Interviewer: What is the target?

Designer: An NrtR DNA-binding winged helix domain-containing protein from Actinomycetes, possibly just one domain of it. The binder is an antibody Fv with a heavy chain (HC) and a light chain (LC), each numbered sequentially.

Interviewer: The target sequence is: MADVPALPYGHEEIIQLAVATLRADYTLRPDPAGLLPEPFTLRDLQLLHEGVAGVPLPRDTFRRAMEPLLRATGEMVQGAVGKPARLFYRSS

The starting antibody is: VH: EVQLQQSGAELVRPGALVKLSCKASGFTITRHFMHWVKQRPEQGLEWIGRILPNRREIIYDPKFQGKASITADTSSNTAYLQLSSLTSEDTAVYYCARLSPKKDSPGFAYWGQGTSVTVSS VL: DIQMTQSPASLSVSVGETVTITCRASENIDKQLAWYQQKQGKSPQLLVYAASKLADGVPSRFSGSGSGTQYSLKINSLQSEDFGNYYCQHNYGYSSRTFGGGTKLEIK

Modelled complex:
């Protein structure tokens, strides 16, 4: 009888893999799980992605990575301090 | 195919209230801005306002604050324009409209057929 | 609030002529401008968006141009079906989407 049971580590390892997969997906695509109601601003998106990452993200780097993957609605809303903010759909 | 079907013509008295409808097909209004436009006889176009049902965001042109009320019912895929305290100035054709899906500053590519409202004493 | 001044208010021209309609915004609208055609008894139809891009199905004799506060719609070789009303509209910002006063294009 020499088997080492893997059972004590199975749930923790599955959870850690799920978290890592989620975080990896969120580095690649804007809101791939569809958590934001569409349409949304870049600020809405960045706050969500920071929540998933668990850390602040650099604003300009985030914009450059994500904005090309989004589709603009052609509409704006009142943003921070009253400045206009563009609204986007995520791409499918 | 995107279509906007508006309710029928209205003949109403001054001081009354009217509610116009715009039923969408070919898309779900929940995540699109639905716009309203007024055109008085032999006159130009005036933007009234817009609604985004998903974010409950409604904006009116200042000229229509207090006159117009824009709502939407996502279960019936219908936007509404209510006009209150009607006067002869409210006699017009009212259009609903939606932007095209173009990426660069799109215009209104989709229009309803218009609803004629006549305010008669 | 951004005002749109459209000129001329009316034109009387012949088939085959070239027409230019202008639209001036009270402030920079950064090419956030559309042009519409409206025939008697019909809904408006989009001709141009983003100042210079033709909407789908619009004949190439139509063209839009401009930047900043000054914009134009040009119609080359006018056809009989081109007579009607024309409107510009800004779509800059979020609080208003003002139309120009319109131009009536008549056959003469």
């Amino acid at each position: 009888m020499a088997d080492v049971p893997a059972l004590p580590y199975g749930h923790e390892e599955i959870i850690q893999l799920a978290v890592a997969t989620l975080r990896a997906d969120y580095t690649l695509r804007p809101d791939p799980a569809g958590l934001l109601p569409e349409p949304f601003t870049l600020r809405d998106l960045q706050l969500l992605h920071e929540g998933v990452a668990g850390v602040p993200l650099p604003r300009d780097t985030f914009r450059r990575a994500m904005e090309p993957l989004l589709r603009a609605t052609g509409e704006m809303v009142q943003g921070a301090v009253g400045k206009p903010a563009r609204l986007f759909y995520r791409s499918s | 195919e995107v279509q906007l079907q508006q309710s029928g013509a209205e003949l109403v008295r001054p001081g009354a209230l009217v509610k116009l409808s715009c039923k969408a097909s070919g898309f779900t209004i929940t995540r699109h801005f639905m716009h309203w436009v007024k055109q008085r006889p032999e006159q130009g176009l005036e933007w009234i306002g817009r609604i985004l049902p998903n974010r409950r965001e409604i904006i009116y042109d200042p000229k229509f604050q207090g006159k117009a009320s824009i709502t939407a019912d996502t279960s019936s895929n219908t936007a509404y324009l209510q006009l209150s305290s009607l006067t002869s100035e409210d006699t017009a054709v009212y259009y609903c409209a939606r932007l095209s899906p173009k990426k660069d500053s799109p215009g209104f590519a989709y229009w309803g057929q218009g609803t004629s409202v006549t305010v008669s004493s | 609030d951004i005002q749109m001044t459209q000129s001329p208010a009316s034109l009387s021209v012949s088939v085959g002529e070239t027409v230019t309609i202008t639209c001036r915004a009270s402030e920079n609208i950064d090419k956030q401008l559309a042009w519409y055609q409206q025939k008697q008894g019909k809904s408006p139809q989009l001709l141009v968006y983003a100042a210079s891009k033709l909407a789908d199905g619009v004949p190439s004799r139509f063209s839009g141009s401009g930047s900043g506060t000054q914009y134009s719609l040009k119609i080359n070789s006018l056809q009989s079906e081109d007579f009607g009303n024309y409107y510009c509209q800004h779509n800059y910002g979020y609080s208003s989407r003002t139309f120009g006063g319109g131009t009536k294009l008549e056959i003469k």

Where is the site?

Designer: It covers the target's loop from Pro37 to Thr41, the helical Asp44, and loops and strands between Leu70 and Tyr89. All structures here are computed, and every verdict on binding comes from those models rather than from measurement.

Interviewer: What does HC Phe33→Leu + Glu57→Arg do, in CDR-H1 and CDR-H2?

Designer: Predicted affinity falls sharply. Originally, Phe33 rests against target Glu75 and Leu87, and Glu57 against Val77. The swaps shrink a ring and reverse a charge, but the variant has no reliable placement, so its contacts are unknown.

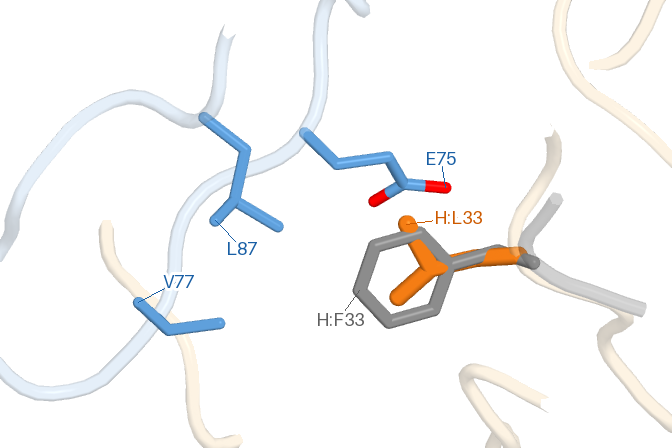
HC Phe33→Leu near target Glu75, Val77 and Leu87, with the old side chain gray, the new orange and target residues blue. In every panel, a dashed line is a polar contact in that particular model; the text follows the consensus of the predictions, so the two can differ.

Interviewer: And HC Asn54→Ile in CDR-H2 + LC Tyr94→Glu in CDR-L3?

Designer: It comes out far behind in the prediction, without a dependable pose. Asn54 hydrogen-bonds to the backbone of target Glu38, which isoleucine's side chain cannot do. Tyr94 lies across target Met76, Val77, Gln78 and Pro84 and hydrogen-bonds to Gly82's backbone. Glutamate probably suits that largely nonpolar patch poorly.

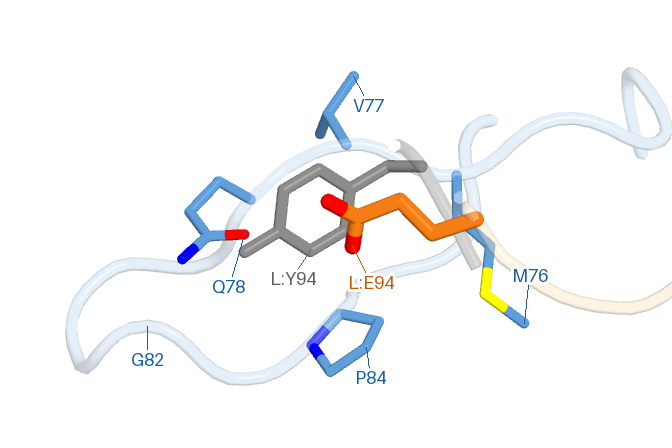
LC Tyr94→Glu beside target Met76, Val77, Gln78 and Pro84.

Interviewer: How about HC Phe33→Lys + HC Arg50→Trp + LC Tyr94→Thr?

Designer: Predicted affinity is lower. Arg50, in CDR-H2, forms a salt bridge with target Glu75 and a hydrogen bond to Met76's backbone. Tryptophan lacks its charge, and the other swaps remove two contacting rings. Where this variant sits is uncertain.

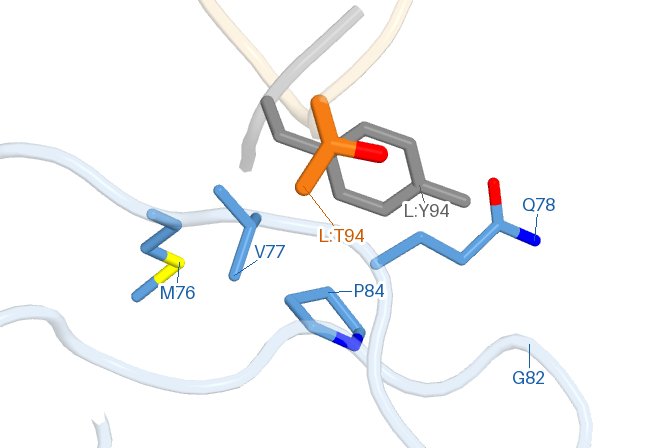
LC Tyr94→Thr with target Met76, Val77, Gln78 and Pro84.

Interviewer: What about HC Arg31→His + Arg55→Val?

Designer: The pair is predicted to diminish binding. Arg31, in CDR-H1, forms a salt bridge with target Glu38, while Arg55, in CDR-H2, forms one with Asp44 and touches Leu87. No trustworthy pose emerges, but valine and a mostly neutral histidine are unlikely to replace those charges.

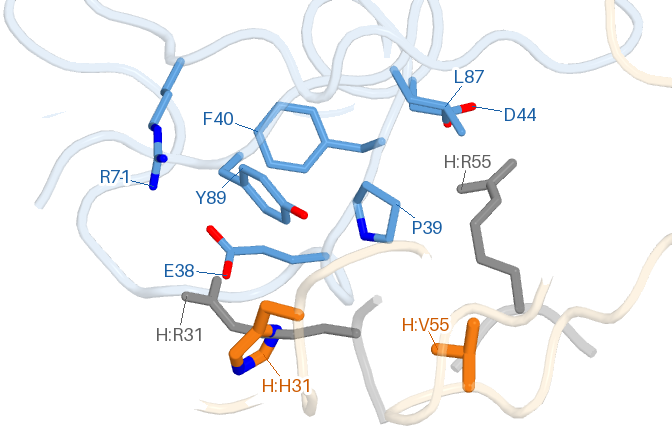
HC Arg31→His + Arg55→Val near target Glu38, Asp44, Arg71, Leu87 and Tyr89.

Interviewer: And HC Arg50→Tyr + Arg55→Asn?

Designer: Predicted affinity is much lower, and the binding position is unresolved. Both replacements can hydrogen-bond, but neither offers a positive charge to target Glu75 or Asp44, which may explain the drop.

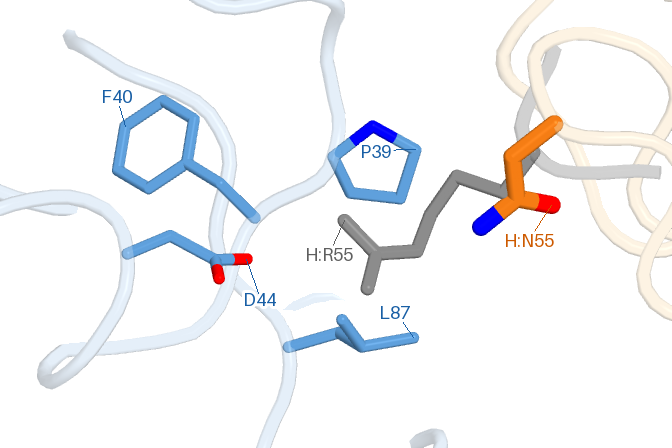
HC Arg55→Asn, overlaid on the earlier design's pose, near target Pro39, Phe40, Asp44 and Leu87.

Interviewer: What happens with HC Leu52→Ile + HC Asn54→Tyr + LC Tyr94→Leu?

Designer: It lands far behind in the prediction. Leu52, in CDR-H2, leans on target Pro39. Isoleucine changes its branching, tyrosine adds bulk where Asn54 meets target Glu38, and leucine lacks Tyr94's ring and hydroxyl. Without a credible pose, the cause stays open.

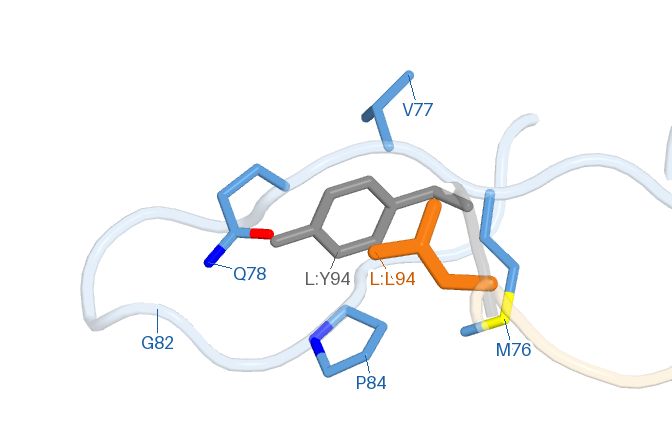
LC Tyr94→Leu beside target Met76, Val77, Gly82 and Pro84.

Interviewer: And HC Arg31→Lys + Leu52→Thr?

Designer: Predicted affinity is about unchanged. Lys31 keeps the salt bridge to target Glu38 and the backbone hydrogen bond to Tyr89. It gives up packing against Tyr89 but avoids arginine's close approach to the positive target Arg71. Thr52 still meets target Pro39. The starting antibody remains the working design.

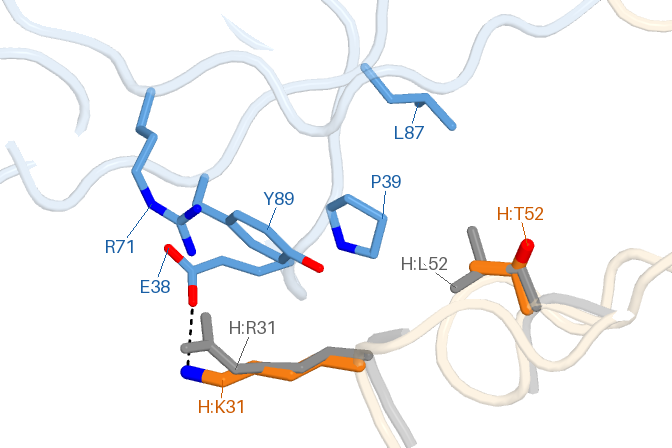
HC Arg31→Lys + Leu52→Thr with target Glu38, Pro39, Arg71 and Tyr89.

Interviewer: What about LC Gly93→Arg + Tyr94→His, both in CDR-L3?

Designer: Predicted affinity falls. Gly93 only grazes target Met76. Arginine adds bulk and may restrict the loop, while histidine offers a smaller, more polar ring than Tyr94. The model cannot place this variant with confidence.

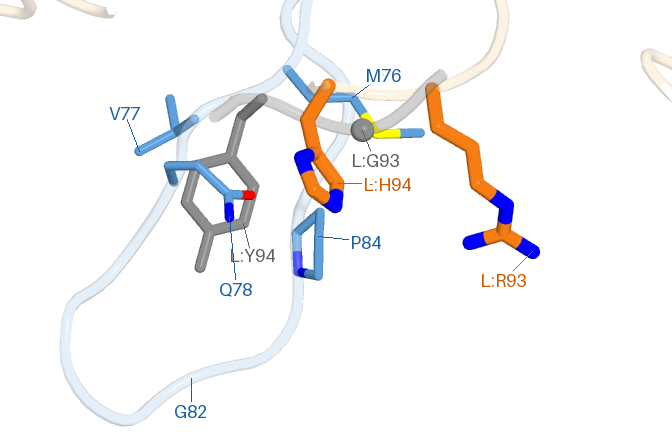
LC Gly93→Arg + Tyr94→His near target Met76, Val77, Gln78 and Pro84.

Interviewer: And HC Phe33→Leu + LC Tyr94→Arg?

Designer: Together they are predicted to diminish binding greatly. The pose is unreliable, but losing flat rings against both target Leu87 and the Met76 patch could cost considerable packing.

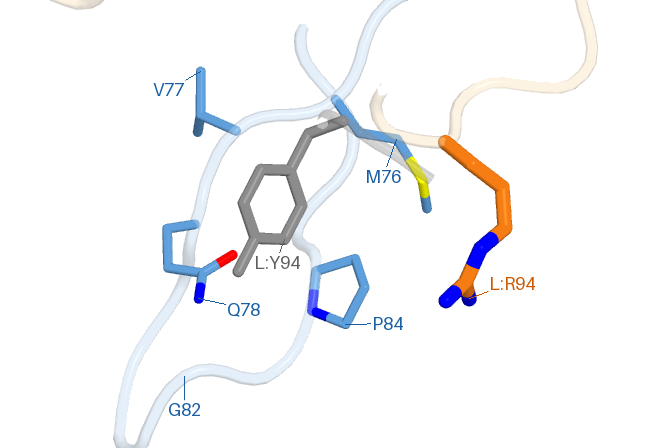
LC Tyr94→Arg beside target Met76, Val77, Gln78 and Pro84.

Interviewer: How does HC Phe33→Met + Arg55→Ser + Pro106→Val fare?

Designer: Predicted affinity drops steeply, with no settled pose. Methionine is floppier than Phe33, serine cannot form Arg55's salt bridge to target Asp44, and valine may loosen CDR-H3 where Pro106 rests on target Gly74.

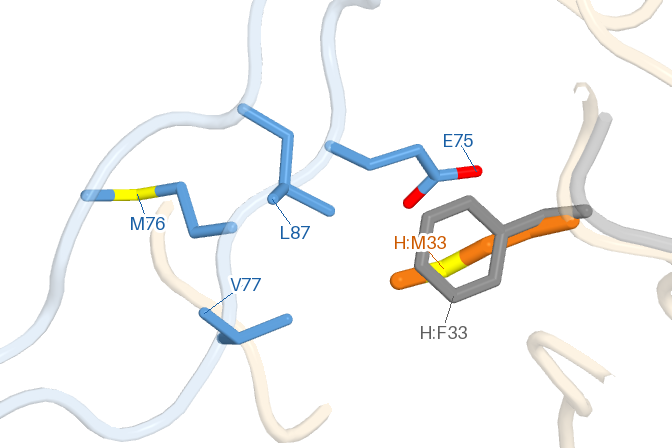
HC Phe33→Met with target Glu75, Met76, Val77 and Leu87.

Interviewer: What about HC Arg31→Lys + Lys103→Glu, the latter in CDR-H3?

Designer: Predicted affinity rises, and this becomes the working design. Lys31 holds its bonds to target Glu38 and Tyr89. Lys103 merely brushes target Ala72, whereas Glu103 nestles against Arg71 and Ala72 and hydrogen-bonds to Ala72's backbone. Less positive charge around Arg71 plausibly helps, though both swaps could contribute to that.

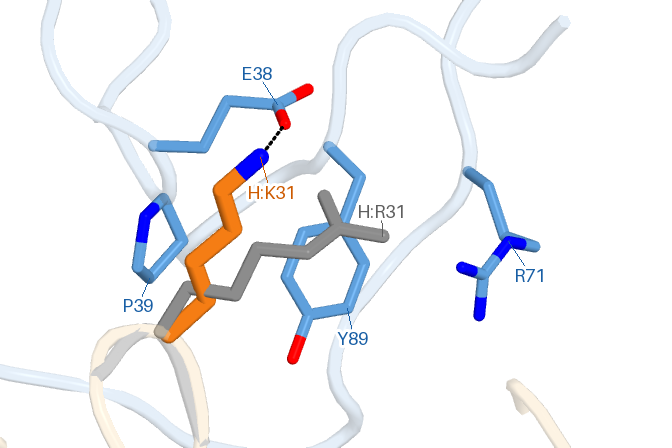
HC Arg31→Lys near target Glu38, Arg71 and Tyr89.

Interviewer: From there, HC Leu99→Gly + HC Pro101→Ile + LC Tyr94→Lys?

Designer: Predicted affinity is far lower. In CDR-H3, Gly99 gives up most of leucine's contact with target Glu75, and Ile101 loses proline's faint touch on Arg71. Lys94 reaches target Val77 and Gln78 but no longer covers Met76 or Pro84. Hydrogen bonds from HC His32, His35 and Glu103 also vanish, suggesting wider loosening.

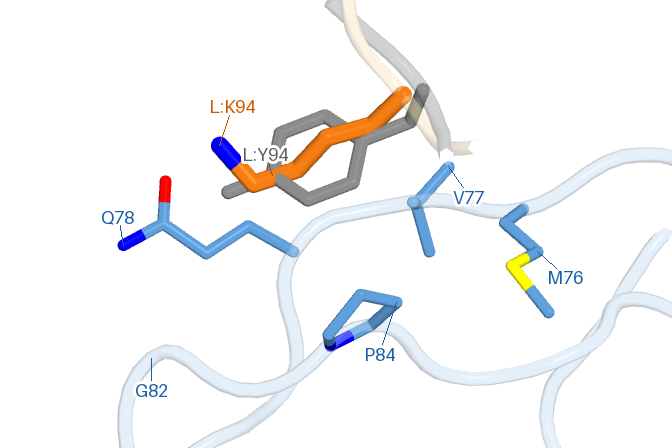
LC Tyr94→Lys beside target Met76, Val77, Gln78 and Pro84.

Interviewer: And HC Leu52→Asp + Arg55→Leu?

Designer: It comes out behind in the prediction. Asp52 still touches target Pro39, but Leu55 meets Glu38 and Pro39 instead of Asp44 and Leu87. The salt bridge goes, as do hydrogen bonds from HC His32 and Glu103. Some new packing appears, but a more negative loop probably suits this acidic region poorly.

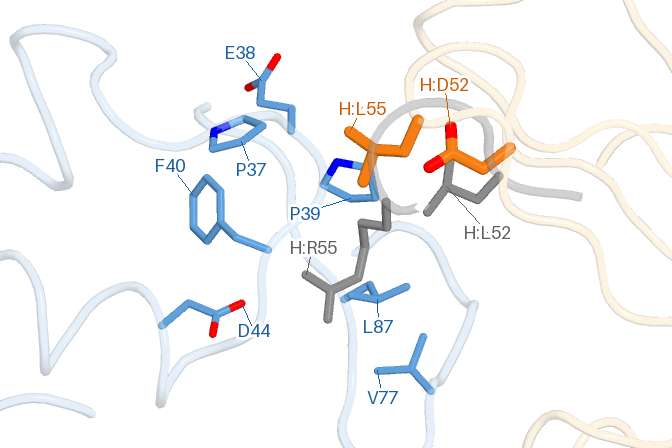
HC Leu52→Asp + Arg55→Leu with target Glu38, Pro39, Asp44 and Leu87.

Interviewer: What about HC Lys31→Arg + Phe33→Val + Pro106→Gly?

Designer: Predicted affinity is lower. Arg31 regains packing on target Tyr89 but again approaches Arg71. Val33 keeps target Glu75 and loses Leu87, while Gly106 hardly reaches Gly74. HC Glu103 loses its contacts too, perhaps because glycine lets the loop shift.

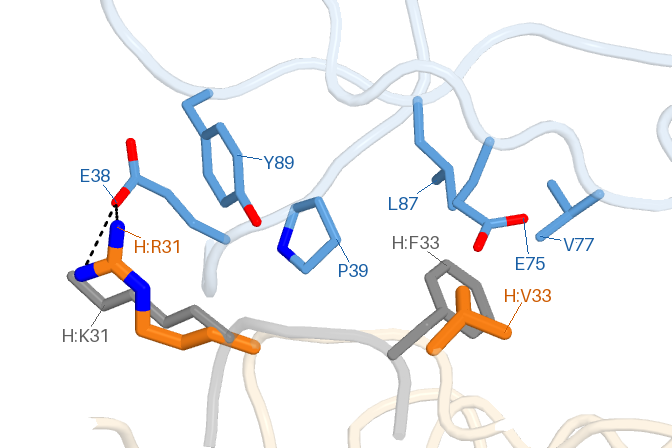
HC Lys31→Arg + Phe33→Val near target Glu38, Glu75, Leu87 and Tyr89.

Interviewer: And HC Leu99→Val + Pro101→Asn + Lys102→Val, all in CDR-H3?

Designer: These are predicted to boost binding, and all three join the working design. Val99 packs against target Glu75 as leucine does, Asn101 skims Arg71 as proline does, and Val102 adds a light touch on Ala72 to lysine's on Thr73. Such similar contacts don't explain the gain.

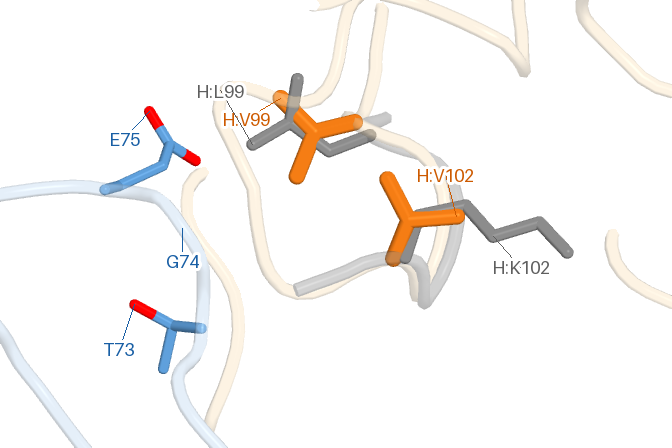
HC Leu99→Val + Lys102→Val beside target Thr73, Gly74 and Glu75.

Interviewer: Which design is best overall?

Designer: That last one, carrying HC Arg31→Lys + Leu99→Val + Pro101→Asn + Lys102→Val + Lys103→Glu. Its predicted affinity is far higher than the start's, with moderate confidence in the modelled interface.

Its sequence is: VH: EVQLQQSGAELVRPGALVKLSCKASGFTITKHFMHWVKQRPEQGLEWIGRILPNRREIIYDPKFQGKASITADTSSNTAYLQLSSLTSEDTAVYYCARVSNVEDSPGFAYWGQGTSVTVSS VL: DIQMTQSPASLSVSVGETVTITCRASENIDKQLAWYQQKQGKSPQLLVYAASKLADGVPSRFSGSGSGTQYSLKINSLQSEDFGNYYCQHNYGYSSRTFGGGTKLEIK

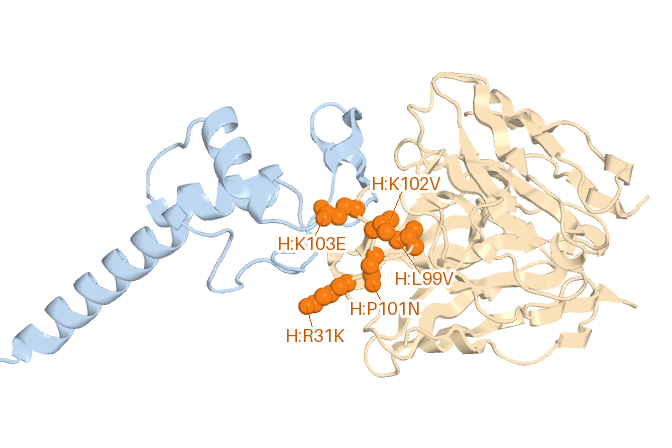
The final complex, with the target pale blue, the binder pale orange and side chains that differ from the start as orange spheres.

Interviewer: So what does this target want from a binder?

Designer: The predictions favor positive partners for its acids: HC Lys31 for Glu38, HC Arg55 for Asp44, and HC Arg50 and LC Arg97 for Glu75, which also hydrogen-bonds to HC His35. They favor aromatic rings at HC Phe33, against target Glu75 and Leu87, and at LC Tyr94, across the Met76 patch. Around target Arg71, they prefer less positive charge, with HC Glu103 bonding to Ala72's backbone.

The best model also keeps HC Asn54 on target Glu38's backbone, Val99 against Glu75 and Pro106 against Gly74. Since the swaps come in groups, individual effects remain inferences, but the predictions argue against replacing either ring, neutralizing those salt bridges, or trimming CDR-H3's contacting residues to glycine.